# Fitting a minibinder to a Bacteroidales glycosyl transferase

Our target is a glycosyl transferase from Bacteroidales, or possibly one domain of it: MKIKETLFYNNLKRCYFRMRAFLIPKRMYAHIKYYVLYHTKLSIDNPQTFDEKIWWLKLHYFNPLMTICTDKYLVRKYVEKCGLRDILNECYASFTSVDDIDIEKLPNEFFLKCNHLSGGNIICTKDNFDKEKIKKIFRPLLRNNFYYYGFEYNYKYIKPQIVIEKVLRPLDGSSLLDYKFMCFAGVPRLLFLDIGACDKDGGHSEHYYRNVYDMRFNLLEIKETRDNFLDDSIQKPKNFDYMIECAKILSKPFPHCRVDLYNVDGKVYFGEITFFHGSGYNHIEPHKADLEIGSWIPLDKSYPIKYGLEEVEKAFLKLTS

We start from this 63-residue minibinder: MKVVFFKKDDKFYLQLYDDDGKPVKDLLFEIDKESGERMLKFFKKEFGDKVKDRFTVDERLFQ

Co-folded model of the target and the binder:
């Protein structure tokens, strides 16, 4: 067992990030880390670039609906309220503990994920399900809170759960592509497409490519941290215009978000909503594109006050009424 | 690179220094009193009497 998978290591890591969050003011963390990574200054008080706008939002925009939309289980009610129930993947169950998983009530193949962070994505079958292995993976994740890593406030009050869903597979056996629609004031303007990001076990590959397209599926000369995959064999998916419409509808309340969708042989599935793409560490090239993309994010001052759990619960009740 | 914490005239600061040991001019930050006192208290507790009103902060806190 790798040391990074031990409960002891994960407890130390969790304590370290909480101590860091307690000690270091968030603005100074942002400025210093940005200079360390890119040798350029970040201007949060007069934001212009995409990263500067994301950091401004991280420090000044506290909409409790973001927590609901970040929670991969609760977001389902938001998607329903938007009239998009038909794009929801089938959810079999959710649990607060691995001990509660009853595979007798599940189909032969199922997908495990955490609702409250991006890790722990595992495809299981009844034949290969090892409850003790799953406990070792998920128990540390269920204790973790992603807010303390990047100061993305939308994670702070998510109640951790394990979510069990249907496995999505293209009929031709190809990898499932993740269509990331970058939305600005309710308008989808860019598609980020990751090639090779998902391994056969449902996990995330560290070695993948990212292409940036406009809404007509034209490849753009825009780069962030990943290399571009320049093979022109990548085809516009069937029903692409409907994917754009879904992203438009789902992004409408927010000054900026990323709407992630899947497309299985023309059928659109909801993936997730992300509010602070790359946690504000994207360094988009060329700089002219970085400025243009940043110009699409309004400085929304409607939600200047940090919310608590009560405000999240109240916002969720509005979705159910 | 180094991040240096210091107290001057009852105010608290963080300053980034480049690989040549020179201060990066626009990366000097005044820290609010509560946060500065908290940082000073924490580092005095961890390192005892060796901690002055000026010390290098572990760079891993910014990674």
């Amino acid at each position: 067992m790798k040391i990074k998978e031990t409960l002891f290591y994960n407890n130390l890591k969790r304590c370290y990030f909480r101590m860091r969050a307690f000690l270091i003011p968030k603005r100074m963390y942002a400025h210093i880390k940005y200079y360390v990574l890119y040798h350029t200054k970040l201007s949060i008080d007069n934001p212009q670039t995409f990263d500067e706008k994301i950091w401004w939002l991280k420090l000044h925009y506290f909409n409790p609906l973001m927590t609901i939309c970040t929670d991969k289980y609760l977001v389902r009610k938001y998607v329903e309220k938007c009239g998009l129930r038909d794009i929801l993947n089938e959810c079999y169950a959710s649990f607060t503990s691995v001990d509660d998983i009853d595979i007798e009530k599940l189909p032969n193949e199922f997908f495990l994920k955490c609702n409250h962070l991006s890790g722990g994505n595992i495809i299981c079958t009844k034949d290969n399900f090892d409850k003790e292995k799953i406990k070792k993976i998920f128990r540390p994740l269920l204790r973790n809170n992603f807010y303390y890593y990047g100061f993305e406030y939308n994670y702070k009050y998510i109640k951790p759960q394990i979510v069990i869903e249907k496995v999505l597979r293209p009929l031709d056996g190809s990898s499932l592509l993740d269509y990331k629609f970058m939305c600005f004031a309710g308008v989808p303007r860019l598609l980020f497409l990751d090639i090779g990001a998902c391994d056969k076990d449902g996990g995330h590959s560290e070695h993948y490519y990212r292409n940036v397209y406009d809404m007509r599926f034209n490849l753009l000369e825009i780069k962030e941290t990943r290399d571009n995959f320049l093979d022109d064999s990548i085809q516009k998916p069937k029903n692409f215009d409907y994917m754009i419409e879904c992203a438009k509808i789902l992004s409408k309340p927010f000054p900026h978000c990323r709407v992630d969708l899947y497309n299985v042989d023309g059928k659109v599935y909801f993936g997730e909503i992300t509010f602070f793409h790359g946690s504000g560490y994207n360094h988009i090239e060329p700089h002219k594109a970085d400025l243009e993309i940043g110009s699409w994010i309004p400085l929304d001052k409607s939600y200047p006050i940090k919310y608590g759990l009560e405000e999240v619960e109240k916002a969720f009740l509005k979705l159910t009424s | 690179m180094k991040v240096v914490f210091f107290k001057k005239d009852d105010k608290f600061y963080l300053q980034l220094y480049d690989d040549d040991g020179k201060p990066v001019k626009d990366l000097l930050f005044e820290i609010d009193k509560e946060s500065g006192e908290r940082m000073l208290k924490f580092f005095k507790k961890e390192f005892g009497d060796k901690v002055k009103d000026r010390f290098t902060v572990d760079e891993r806190l910014f990674q």

The site is a mostly helical stretch of the target, from Y16 to K41. It offers nonpolar side chains such as M19, F22, L23, I24, M28, I32 and V36, along with the rings of H31 and Y35 and the positive charges of R20 and K33.

Every structure and binding outcome we will see is computed, and none is measured. Replacements are always in the binder, and each mutant is built from, and compared with, the best design so far.

## 1. L16F+L61F

We begin by turning two leucines into phenylalanines, in the second strand and the C-terminal tail. The starting design has no reliable placement on the target, so we cannot say what its residues touch. Predicted affinity falls. The mutant is just as hard to place, leaving no contacts to explain why.

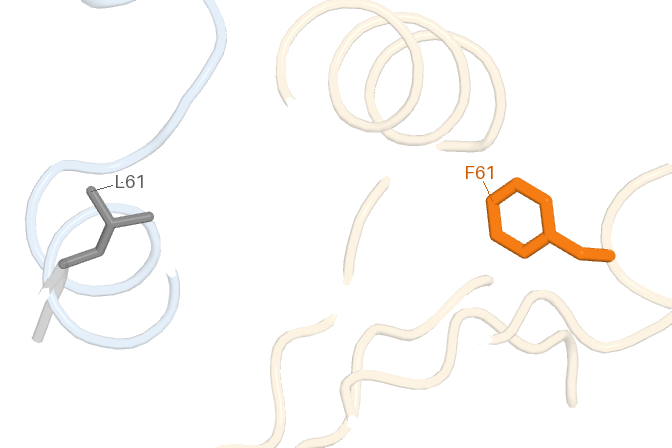
L61F, with the old binder overlaid on the new pose and no target residue near enough to draw; close-ups show old side chains in gray, new ones in orange and target residues in blue. These views use one predicted model apiece and draw its polar contacts as dashes; the description keeps to bonds found in a majority of the models.

## 2. D26N+R38P

Next we neutralize a loop aspartate and put proline in the helix, both at positions with unknown partners. The pair is predicted to weaken binding. Proline generally disrupts helices, but with the pose still uncertain, we cannot blame either replacement.

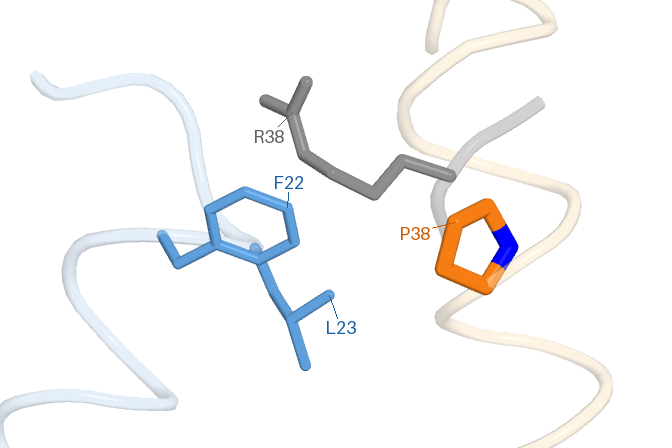
R38P beside target F22 and L23.

## 3. R38I+F62L

Here R38 becomes a branched hydrophobe and F62, in the tail, loses its ring. Neither has established contacts. Predicted affinity is lower, and no dependable interface emerges to show the cause.

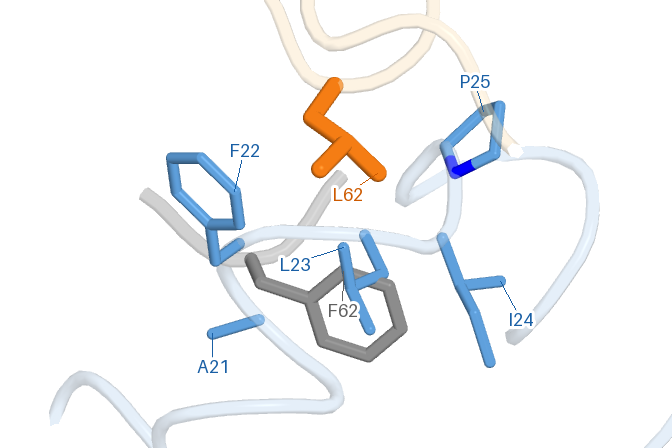
F62L near target residues A21 to P25, with the old binder overlaid on the new pose.

## 4. F29M+R60L

This mutant puts flexible methionine in the third strand and removes a positive charge from the tail, again without known partners. The combination is computed to be unfavorable. Its position on the target remains unresolved.

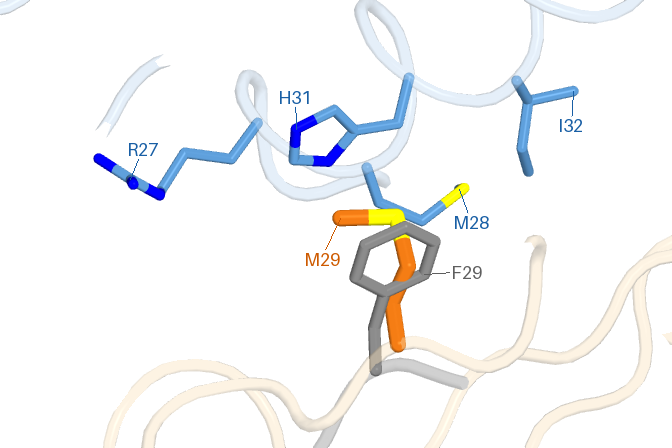
F29M with target R27, M28, H31 and I32.

## 5. R60K+F62V

Now we keep the charge at 60 and shrink the side chain at 62. What the originals touch is unknown. Predicted affinity falls, with no trustworthy pose. Keeping a positive charge is evidently not enough to make this pair harmless.

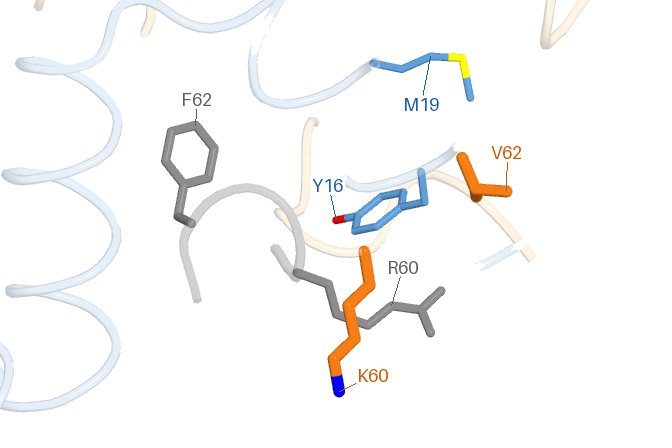
R60K+F62V near target Y16 and M19, with the old binder overlaid on the new pose.

## 6. R38G+L61V

Both of these replacements trim side chains whose partners we cannot assign. Together they are predicted to destabilize the complex, and the pose stays uncertain. Glycine, proline and isoleucine all suit a helix less well than arginine, which may contribute at 38, though none is tested alone.

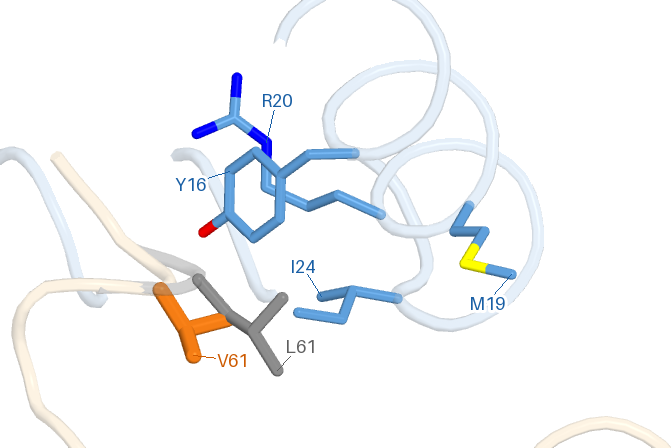
L61V with target Y16, M19, R20 and I24.

## 7. V3I+F62L

We add one carbon to V3, in the first strand, and revisit leucine at 62. Neither original has a known contact. Predicted affinity is lower, still without a clear binding mode. Both mutants carrying F62L fare worse, which makes it a suspect without proving the case.

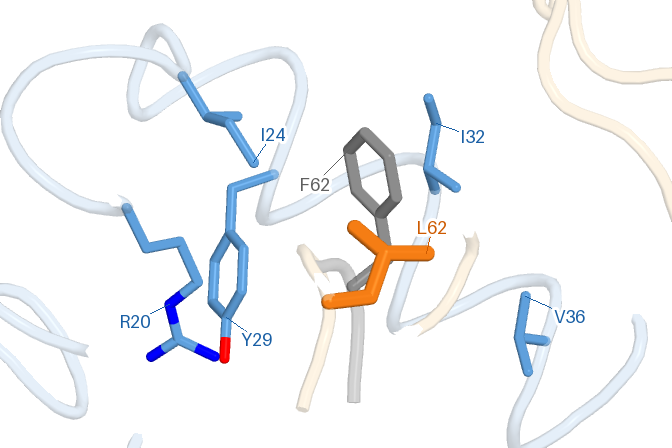
F62L among target R20, I24, Y29, I32 and V36.

## 8. F42L+R60Q

The helix gives up an aromatic ring and the tail a charge, both from unassigned surroundings. This is predicted to weaken binding. The mutant cannot be placed reliably, so the reason stays open.

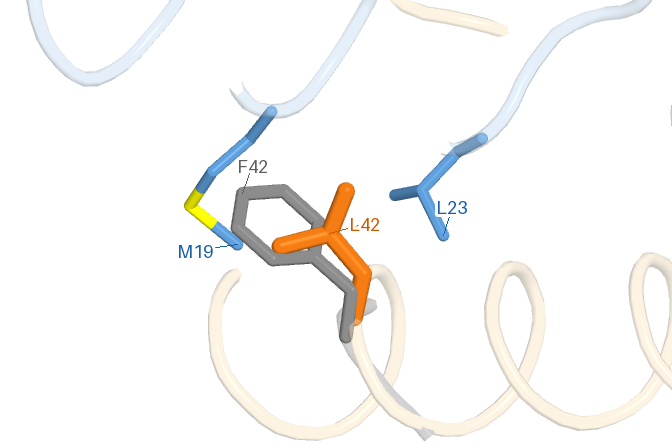
F42L near target M19 and L23, with the old binder overlaid on the new pose.

## 9. F29L+R60L

We return to F29 and R60, their partners still unknown, and make both leucine. The result is computed to be unfavorable, and again no firm pose appears. Like methionine, leucine at 29 comes with R60L, so we cannot separate the two positions.

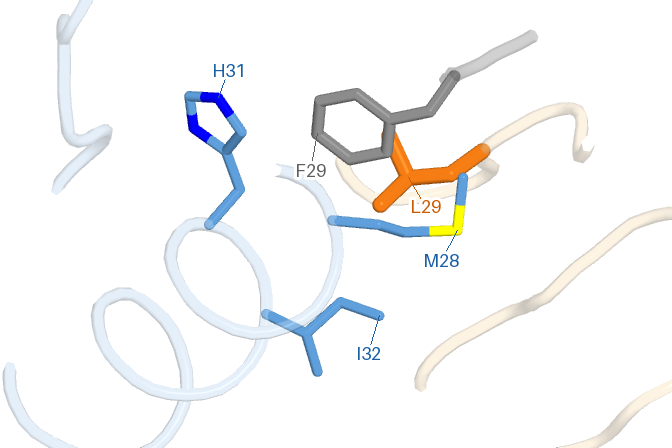
F29L facing target M28, H31 and I32.

## 10. L61Y+F62H

Two neighboring tail hydrophobes, neither with defined contacts, become more polar rings. Predicted affinity falls. Such rings are costlier to bury without hydrogen-bond partners, but the pose is too uncertain to tell whether that matters here.

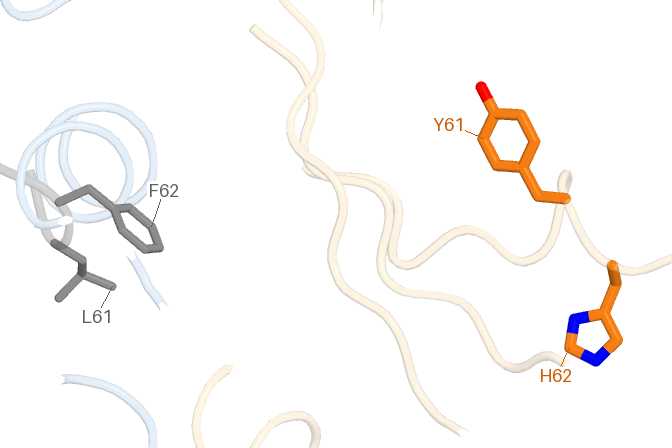
L61Y+F62H, with the old binder overlaid on the new pose and no target residue within drawing range.

## 11. D26E+L27K

In the loop before the third strand, we lengthen an acid and exchange leucine for a charged lysine. We have no contacts for either original. The pair is predicted to destabilize the complex, and no credible interface accounts for it.

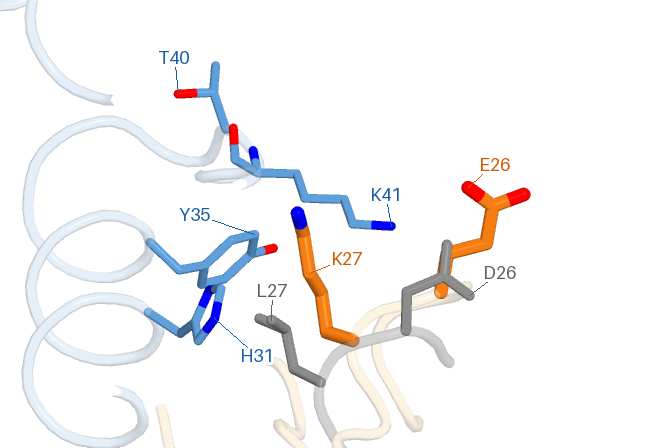
D26E+L27K with target H31, Y35, T40 and K41.

## 12. Q63L

This time we change only the last residue, a polar glutamine with no assignable partner, to leucine. Predicted affinity rises, and the binder now has a credible pose. L63 rests against target V36 and L37. Leucine can bury itself there without leaving a side-chain amide unsatisfied, so it probably helps anchor the tail. We carry Q63L forward.

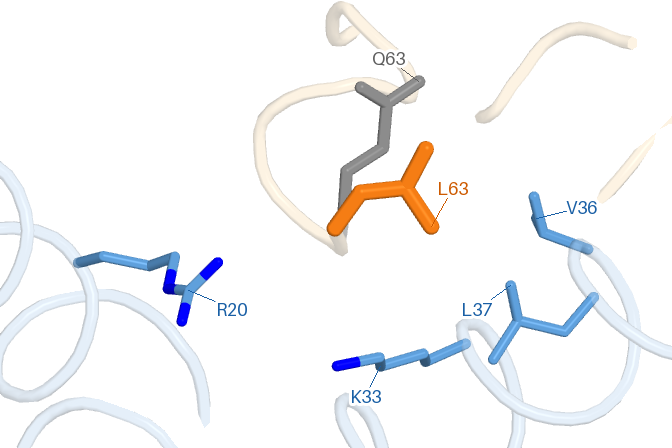
Q63L with target R20, K33, V36 and L37.

## 13. D20N+L27M

Both replacements lie in loops. Binder D20 has no persistent contact with the target, while L27 lies against target Y35. Predicted affinity rises sharply, and we keep both.

N20 also makes no lasting contact, but M27 reaches target H31 as well as Y35. Methionine is nonpolar and flexible, and its sulfur interacts well with aromatic rings, which may explain the fit. Elsewhere, binder L14 and F62 gain contact with target M28. Binder F29 leaves target I32, binder L61 leaves target R20, and the backbone of binder K25 loses a hydrogen bond to target K41. With two replacements and this much adjustment, we cannot credit methionine alone.

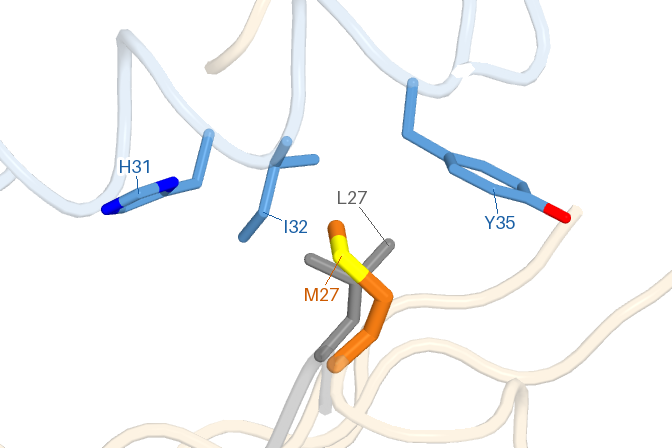
L27M with target H31, I32 and Y35.

## 14. V24Y+L63Q

We enlarge a loop valine and restore the terminal glutamine. Binder V24 sits against target Y35, while L63 touches target V36 and hydrogen-bonds through its backbone to target K33. Predicted affinity is far lower, so we keep neither.

The binder adopts another pose, with Y24 against target K41 and Q63 making no consistent contact. Losing the leucine anchor is a likely cause, given what Q63L does alone, though the bulky tyrosine may contribute too.

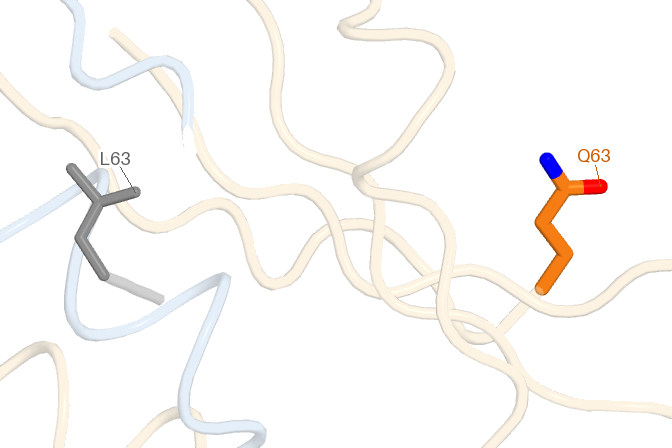
L63Q, with the old binder overlaid on the new pose and no target residue close enough to show.

## 15. M39H+F62Q

Here two hydrophobes become polar. Binder M39, in the helix, meets target L23, and F62 nestles among target I24, M28 and I32. The pair is predicted to weaken binding greatly, and we leave it behind.

The mutant no longer has a dependable pose. All those target partners are nonpolar, so histidine and glutamine probably cannot repay the cost of shedding water. Every mutant that replaces F62 fares worse, although each carries a second replacement.

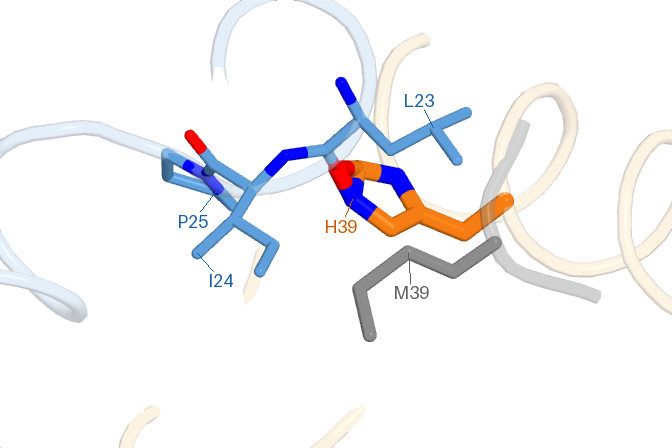
M39H beside target L23, I24 and P25.

## 16. F47K+E59V

We put a lysine in the helix and a valine in the tail. Neither F47 nor E59 has a sustained contact with the target. The combination is computed to be strongly favorable, and both replacements stay.

K47 makes no regular contact either, and V59 only grazes target I32 and V36. Removing a charge beside that nonpolar patch may help, and lysine may suit the helix surface. Still, these contacts do not explain so large a gain, and neither replacement is isolated.

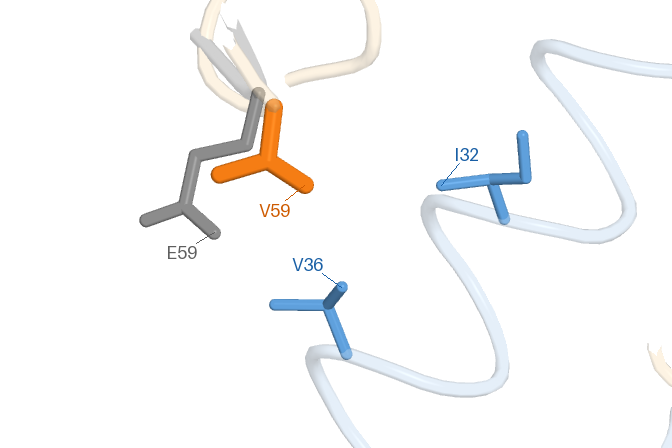
E59V near target I32 and V36.

## The resulting design

The best design overall is D20N+L27M+F47K+E59V+Q63L: MKVVFFKKDDKFYLQLYDDNGKPVKDMLFEIDKESGERMLKFFKKEKGDKVKDRFTVDVRLFL

Its predicted affinity is far higher than the starting design's, and its interface is modelled with confidence.

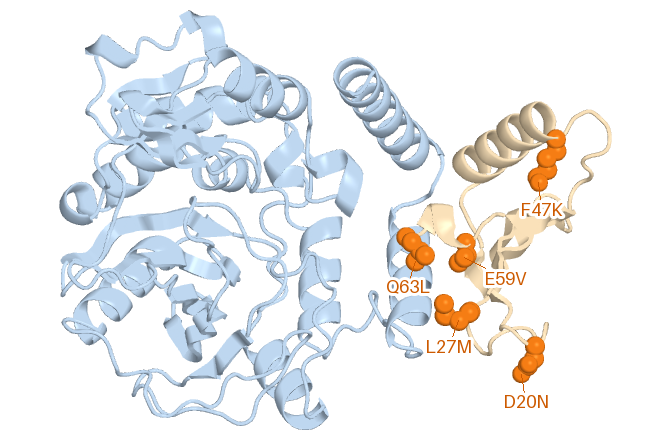
The final complex, with the target in pale blue, the binder in pale orange and side chains that differ from the start as orange spheres.

## What this target wants

The predictions favor broad nonpolar coverage from three parts of the binder. In the tail, L61 meets target Y16 and I24, F62 covers target I24, M28 and I32, and L63 lies against target K33 and V36, with a backbone hydrogen bond to that lysine. Leucine at 63 has the most direct support.

In the helix, the favored design gathers hydrophobic M39, F42 and F43 around target L23, with F42 also reaching target M19. Binder R38 leans on target F22 and hydrogen-bonds to its backbone.

The strands and loops cover the rest. Binder M1, L16, V24 and M27 surround target Y35, and M27 and F29 share target H31. Binder L14, F29 and I31 meet target M28, V3 meets target I32, and D26 sits against target K41.

Mostly on the evidence of paired replacements, the predictions favor keeping aromatic rings at 29, 42 and 62, arginine at 38, a compact hydrophobe at 24 and methionine at 27. They argue against proline or glycine at 38, rings at 61 and, above all, polar side chains at 39, 62 and 63, where the binder faces the target's hydrophobic surface.